Reshaping a nanobody against acyloxyacyl hydrolase

The binder, a nanobody, covers a patch of strands and loops on acyloxyacyl hydrolase from Pseudomonadota, where charged and aromatic side chains lie among small ones. Every structure and binding outcome here is a computer prediction, and none has been measured.

Target sequence: MPVIGMPRHSVVLALSAIVLASLLDPPPSAADNLELQSLGLRARVSEKTLLGDEAPEDFNEYDLSANVALPWEHYATSGWGMGTRLMASAGVLRGAGENALVVSVIPEVTLGSQDGRLLMDLGVGGALFSRHRFGTQDFGGPFQFALTLGIGGPLYRQLGLGYRFLHYSDAGVNGSDTTGADFHMIEFRYRY

Starting binder: QVQLVESGGGSVQAGGSLRLSCAASGQTFSIKRLGWFRQAPGKEREGVAALRPSFGNTYYADSVKGRFTVSLDNAKNTVYLQMNSLKPEDTALYYCAALGQSIEPTNPFGRFDYWGQGTQVTVSA

Modelled complex:
Amino acid sequence: MPVIGMPRHSVVLALSAIVLASLLDPPPSAADNLELQSLGLRARVSEKTLLGDEAPEDFNEYDLSANVALPWEHYATSGWGMGTRLMASAGVLRGAGENALVVSVIPEVTLGSQDGRLLMDLGVGGALFSRHRFGTQDFGGPFQFALTLGIGGPLYRQLGLGYRFLHYSDAGVNGSDTTGADFHMIEFRYRY
Amino acid sequence: QVQLVESGGGSVQAGGSLRLSCAASGQTFSIKRLGWFRQAPGKEREGVAALRPSFGNTYYADSVKGRFTVSLDNAKNTVYLQMNSLKPEDTALYYCAALGQSIEPTNPFGRFDYWGQGTQVTVSA
């Protein structure tokens, strides 16, 4: 059924507020409990399908992300460290001449080199679409599971560059005739 | 952007205690890690203790575990290193350091951006 009447405005407002707050100077005492790691700008650069069935429609996605640290971390004597973060994003999904707002929240584990030159991440979370039908493709509903994998590193000072794989799917929750999509993206990050 | 000023160094006999302080000023809201490092004459600088202000995680070099304690007073923007059961091999110039950039998973003693000028600790036998 269409997304009309879904509470997507509240989710978009909440995620928008998180992104906007990340761009402002936080109050000194409030900063003790929030560790903003980075903001990201992402754009799709490849259409190749990696997971699941090939999508019948061609899609593009452009989004802004914010990465906020979680407390769990572990350092290996082998020279690699593990961390956790929450990745929130908001952006536009375009396909078959249609646009949708997409917001997502994805808990992640990260693996980084000791010298800070390489960072990898893997996450599973959720996304909300303002529409889920694009031409002949039906994602199944406004809620989608999101799987992501990233690899990147520093480019210049606080600016980083990376590759991101992003997969949306309802995982069959809305029936057997739904199809997800895969995105291979370039990701620019500003590190705080 | 961040200035660090150490104090509390001095001379003490083996088995004694000292408390180092490091006052941070400037853009302290951006500090992701605070740490203590030391450098003995003729040796490379090494990490001693580190603290993550946002969540309170602490990390110690094996050589100081159980003897040294790092802590933070957020109200004063001051990090402390309590050094107990001091040994002559703890003799070194001790530095306070801060990391202000986002940290992806790394060594807790890796890559620090801001450094104090150091305070000398001398432990006699």

Numbering runs sequentially along each chain and follows no antibody scheme. CDR1, CDR2 and CDR3 are the binder's recognition loops. Each mutant is made from the baseline, the best design so far, and compared with it.

1. F29L and K32V alter CDR1, where F29 has no steady contact and K32 rests against target E35. Is a colleague right to expect weaker binding? Yes, it is predicted to be weaker. V32 still meets E35 and L29 grazes target D32, but binder S54 loses its hydrogen bond to E35. Removing a positive charge beside acidic residues may hurt.

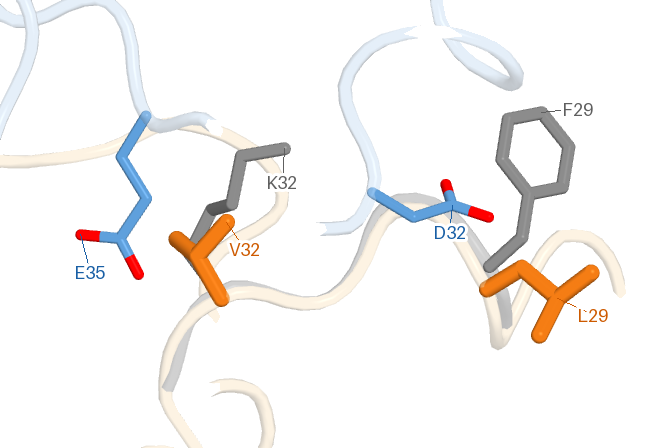
K32V and F29L near target D32 and E35, with the old binder laid onto the new pose, old side chains gray, new ones orange and target residues blue. Throughout, dashed lines are the polar contacts of just the one model drawn; only those that persist from model to model count as bonds in the text.

2. R52Y replaces a CDR2 arginine that forms salt bridges with target E35 and E73, while G100H changes a CDR3 glycine with no steady contact. Do mutant and baseline bind about equally? No, predicted binding is far worse. The mutant has no reliable placement on the target, plausibly because tyrosine cannot balance two glutamates, though H100 may contribute.

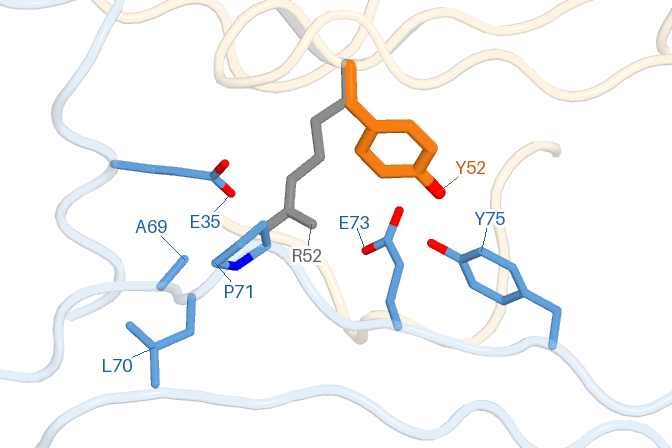
R52Y laid onto the earlier design's pose, near target E35, P71 and E73.

3. P53T, I103P and P105G come together. CDR2's P53 has no steady contact; in CDR3, I103 grazes target Q37 and P105 lies against G81, L111, G112 and L119. What happens to affinity? It is predicted to rise, and all three substitutions carry forward. The new residues touch only lightly, but binder N57 gains a hydrogen bond to target E73, binder S102 gains one to E35, and binder Q101 meets Y192. Moving prolines and adding a glycine may let the loops settle better.

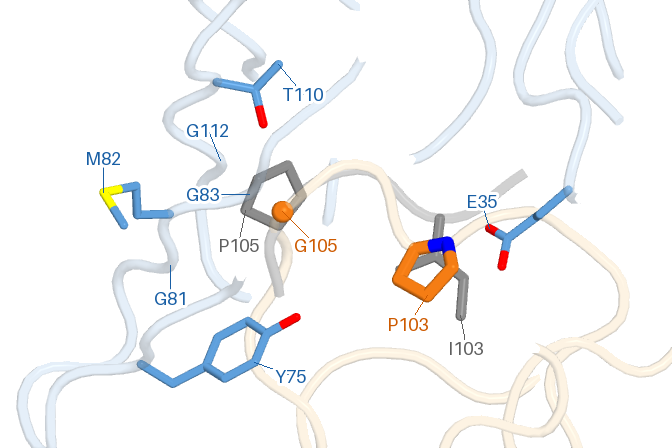
P105G and I103P with target E35, Y75, G81 and G112.

4. K32Y changes the lysine against target E35, and T106S trims a CDR3 threonine that brushes Y75, S113, Q114 and G116. Should we expect binding to stay intact? No, it is predicted to weaken. Y32 still meets E35, but S106 has no steady contact, and binder S102 loses a hydrogen bond to target Q37. The missing charge or the missing methyl group could be responsible.

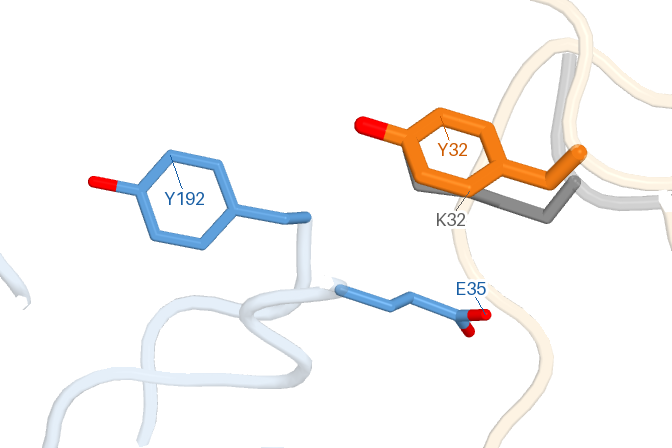
K32Y with target E35 and Y192.

5. R33E, R52S and T106K replace both arginines that pair with target E73, in CDR1 and CDR2, and the lightly touching T106. Does this mutant bind more tightly? No, modelled binding is far weaker. No dependable pose emerges. Swapping two positive charges for one negative charge beside the target's glutamates is the likeliest cause.

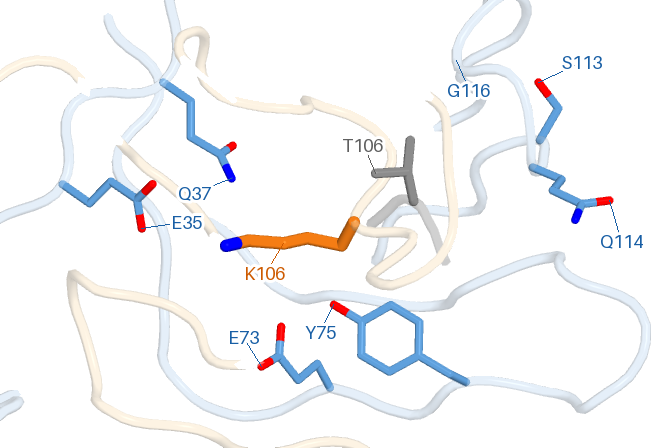
T106K with target Y75, S113, Q114 and G116.

6. S54G and Y59R remove CDR2 side chains that hydrogen-bond to target E35 and E73 respectively, and P103Q replaces a proline grazing E35. Would we regret ordering this mutant? Probably, as predicted binding falls sharply. The pose shifts, G54 and Q103 have no steady contact, and R59 bonds to the backbone of E73. Losing the serine's hydroxyl and the proline's stiffness may unsettle the fit.

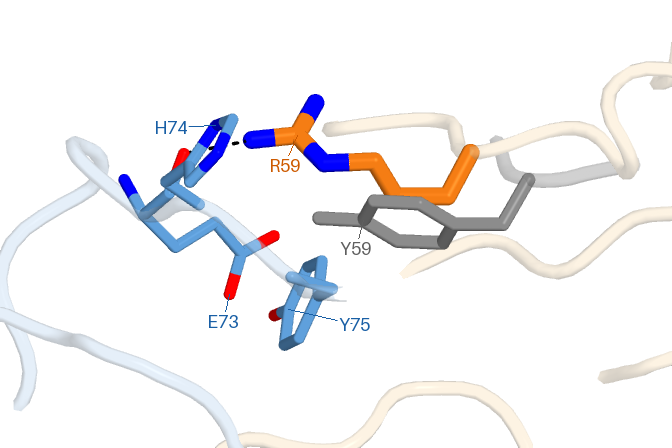
Y59R with target E73, H74 and Y75.

7. R33L, F55N and Y59P replace two partners of target E73 and CDR2's F55, which lies against target A69, L70 and P71. Is a colleague right that binding will suffer? Yes, the prediction is worse. L33 has no steady contact, N55 hydrogen-bonds to E73, and P59 rests on target Y75. These contacts seem a poor trade for a salt bridge and a ring against a nonpolar patch.

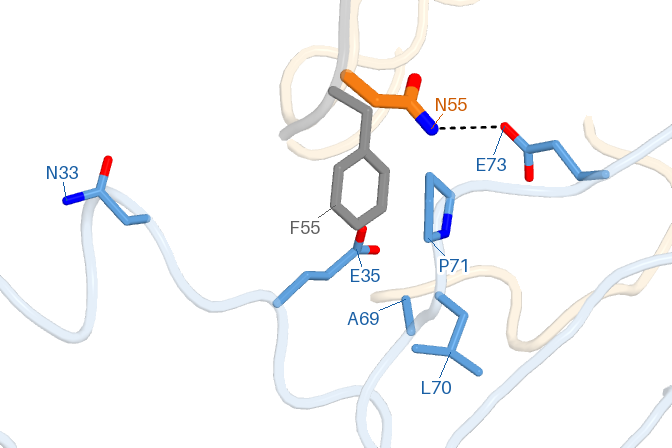
F55N with target A69, L70, P71 and E73.

8. S54H, G100V and E104Q change the serine bonded to target E35, a glycine grazing Y192, and a CDR3 glutamate that pairs with R189 and touches Q37 and L119. Is binding about the same? No, it is computed to be far worse. H54 lies against target N33, L34 and E35 without the hydrogen bond, V100 has no steady contact, and Q104 keeps only L119. Losing polar links at two separate sites probably explains the drop.

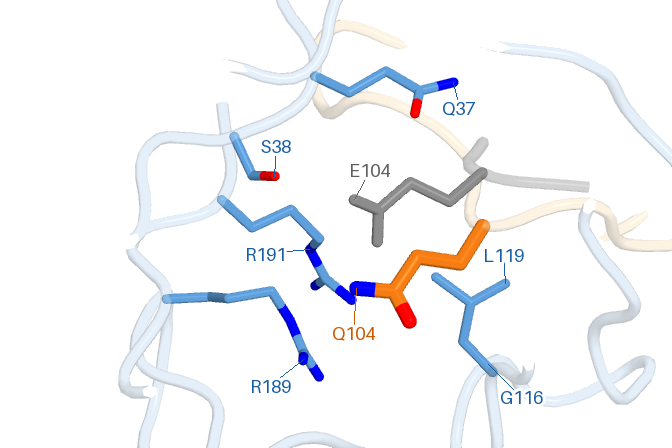
E104Q with target Q37, L119 and R189.

9. N57S shortens a CDR2 asparagine bonded to target E73 and the backbone of P71, while G100R and T106R enlarge two lightly touching residues. What does this do to affinity? It lowers it, by prediction. The binder sits differently: S57 grazes target L34, R100 has no steady contact, and R106 lands among N33, E35 and A69 to E73. The added positive charge may draw CDR3 toward the glutamates that CDR2 occupies in the baseline.

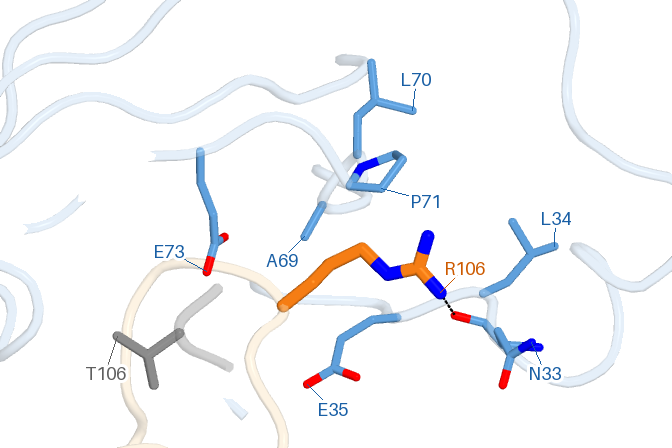
T106R near target N33, E35, P71 and E73, with the old binder laid onto the new pose.

10. F55Y adds a hydroxyl to the ring against target A69 to P71, and Y59G removes a tyrosine that bonds to E73 and touches Y75. Should we expect binding to change? Yes, it is predicted to improve, and both substitutions join the baseline. Y55 stays against L70 and P71 and hydrogen-bonds to the backbone of A69, while G59 only brushes Y75. Binder R52 gains bonds to the L70 and P71 backbone, and binder E104 gains one to target S38. CDR2 may seat better, though neither substitution is tested alone.

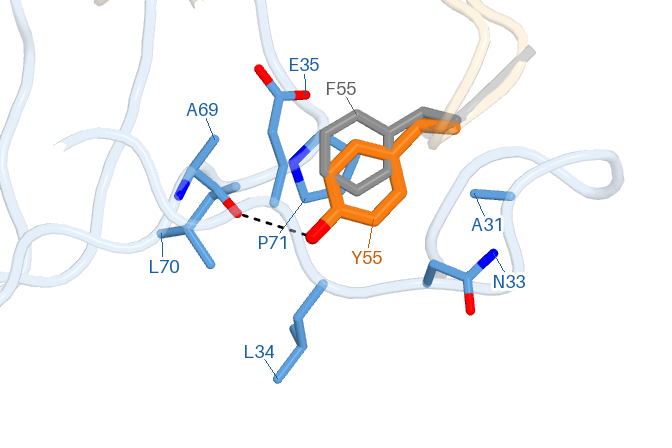
F55Y with target A69, L70 and P71.

11. K32V, R33F and E104D replace a lysine now grazing target Y192, an arginine paired with E73, and the glutamate that reaches Q37, S38, L119, R189 and R191. Does the mutant bind more tightly? No, predicted binding is much weaker. V32 and F33 barely reach the target, and binder R52 loses its backbone bonds. D104 pairs with target R85 and R189 but gives up Q37, S38 and L119. Its shorter reach and the lost E73 salt bridge may both count.

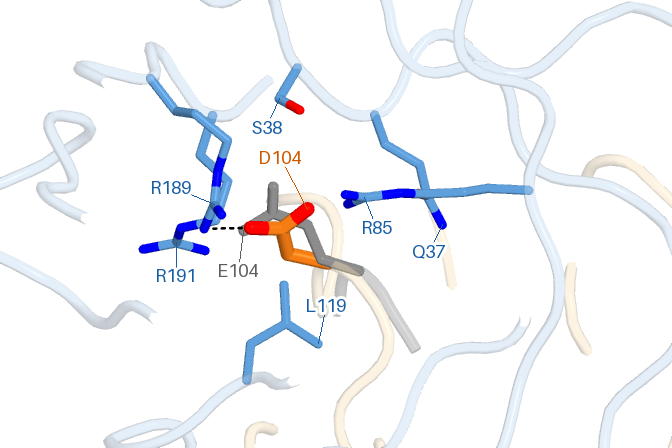
E104D with target S38, R85, R189 and R191.

12. Y55F removes the hydroxyl bonded to target A69, S102G removes a CDR3 side chain against Q37, and G105P stiffens a position skimming G81 to G83. Would we regret this order? Probably, since modelled binding is far worse. The pose shifts, F55 keeps only nonpolar contacts, and G102 loses the serine's backbone bond to target Y192. P105 just grazes Y75. Although F55 and P105 are starting residues, the remodelled loops may no longer accommodate them alongside G102.

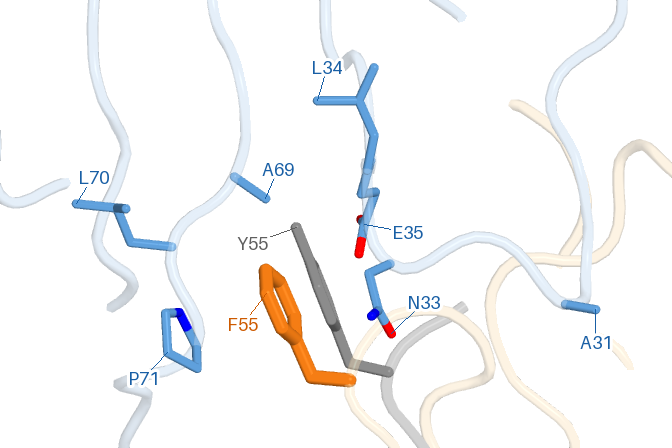
Y55F with target A69, L70 and P71.

13. R33K changes a partner of target E73, Q101M replaces a CDR3 glutamine bonded to R191, and T106D replaces a threonine now against G112 and G116. Is a colleague right to expect poorer binding? Yes, it is computed to be poorer. K33 only brushes target Y75, M101 touches Q158 and R191 without a hydrogen bond, and D106 grazes Y75 and G81. Lysine loses the salt bridge here, suggesting that arginine's reach matters as well as its charge.

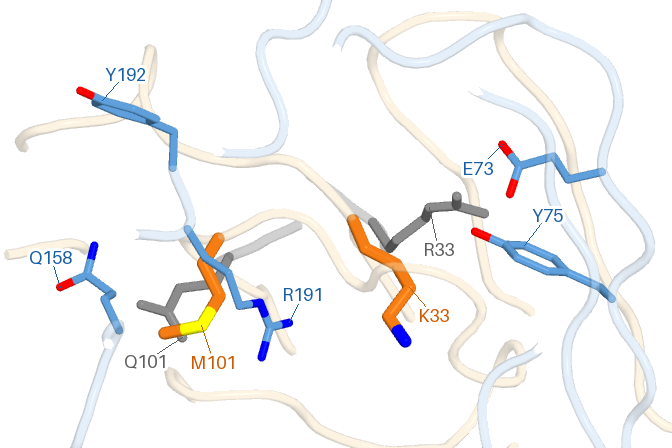
Q101M and R33K with target E73, Y75, Q158 and R191.

14. R33M and S54G remove side chains bonded to target E73 and E35, and S102H enlarges the serine against Q37. Do mutant and baseline bind about equally? No, the mutant is predicted to bind worse. H102 keeps the serine's contacts and binder G105 gains backbone bonds to target M82 and G112, but M33 rests on Y75 and G54 barely reaches E35. The weaker hold on the glutamates probably outweighs those gains.

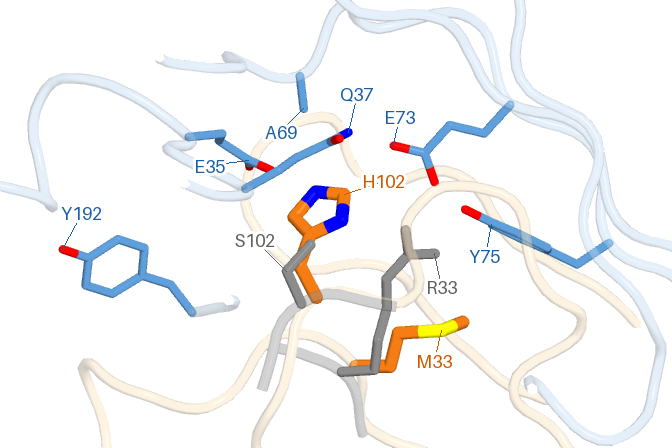
S102H and R33M with target Q37, E73, Y75 and Y192.

15. Y55W and Q101W enlarge residues bonded to target A69 and R191, while N107T shortens a CDR3 asparagine bonded to the backbone of A76 and G79. What happens to affinity? It is predicted to fall steeply. W55 keeps the tyrosine's contacts and adds target N33, but W101 and T107 merely rest against R191 and Y75, and binder F109 leaves Y75. The lost CDR3 hydrogen bonds look a likelier cause than W55.

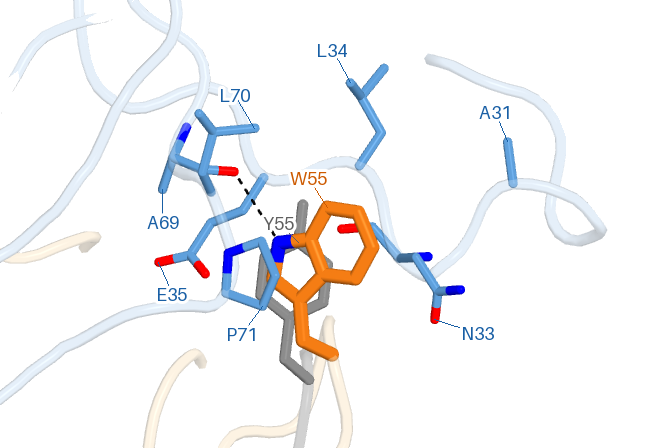
Y55W with target N33, A69, L70 and P71.

The best design is mutant 10, which carries P53T, F55Y, Y59G, I103P and P105G. It is predicted to bind far better than the starting binder, with a confidently modelled interface.

Final binder: QVQLVESGGGSVQAGGSLRLSCAASGQTFSIKRLGWFRQAPGKEREGVAALRTSYGNTGYADSVKGRFTVSLDNAKNTVYLQMNSLKPEDTALYYCAALGQSPEGTNPFGRFDYWGQGTQVTVSA

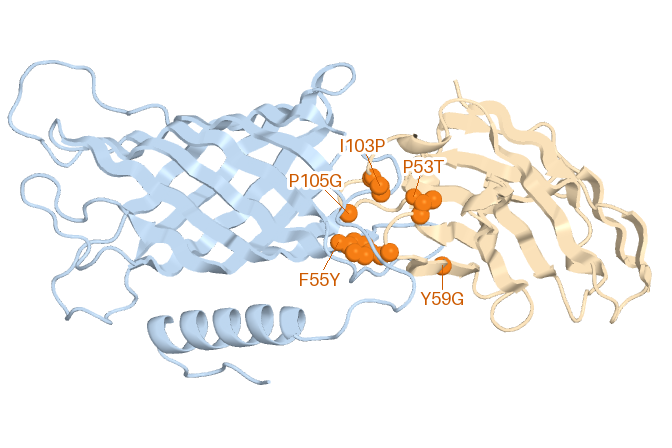
The whole final complex, with the target pale blue, the binder pale orange and side chains that differ from the start as orange spheres.

The predictions favor arginines at binder positions 33 and 52, the first facing target E73 and the second bridging E35 and E73. Beside them they favor a small hydrogen-bonding serine at 54 for E35, and a tyrosine at 55 that covers L70 and P71 while bonding to the A69 backbone. Position 59 can do without a side chain.

In CDR3, they favor glutamine at 101 for target R191, a full-length glutamate at 104 for R189 and S38, and asparagine at 107 for the A76 and G79 backbone. Binder P108 and F109 supply nonpolar cover for target Y75, while P103, G105 and T106 appear to suit the loop's shape. Avoid replacing either arginine, shortening or neutralizing E104, adding bulk at 100 or charge at 106, and trading hydrogen bonds for nonpolar bulk. Because substitutions always come in groups, each preference remains an inference.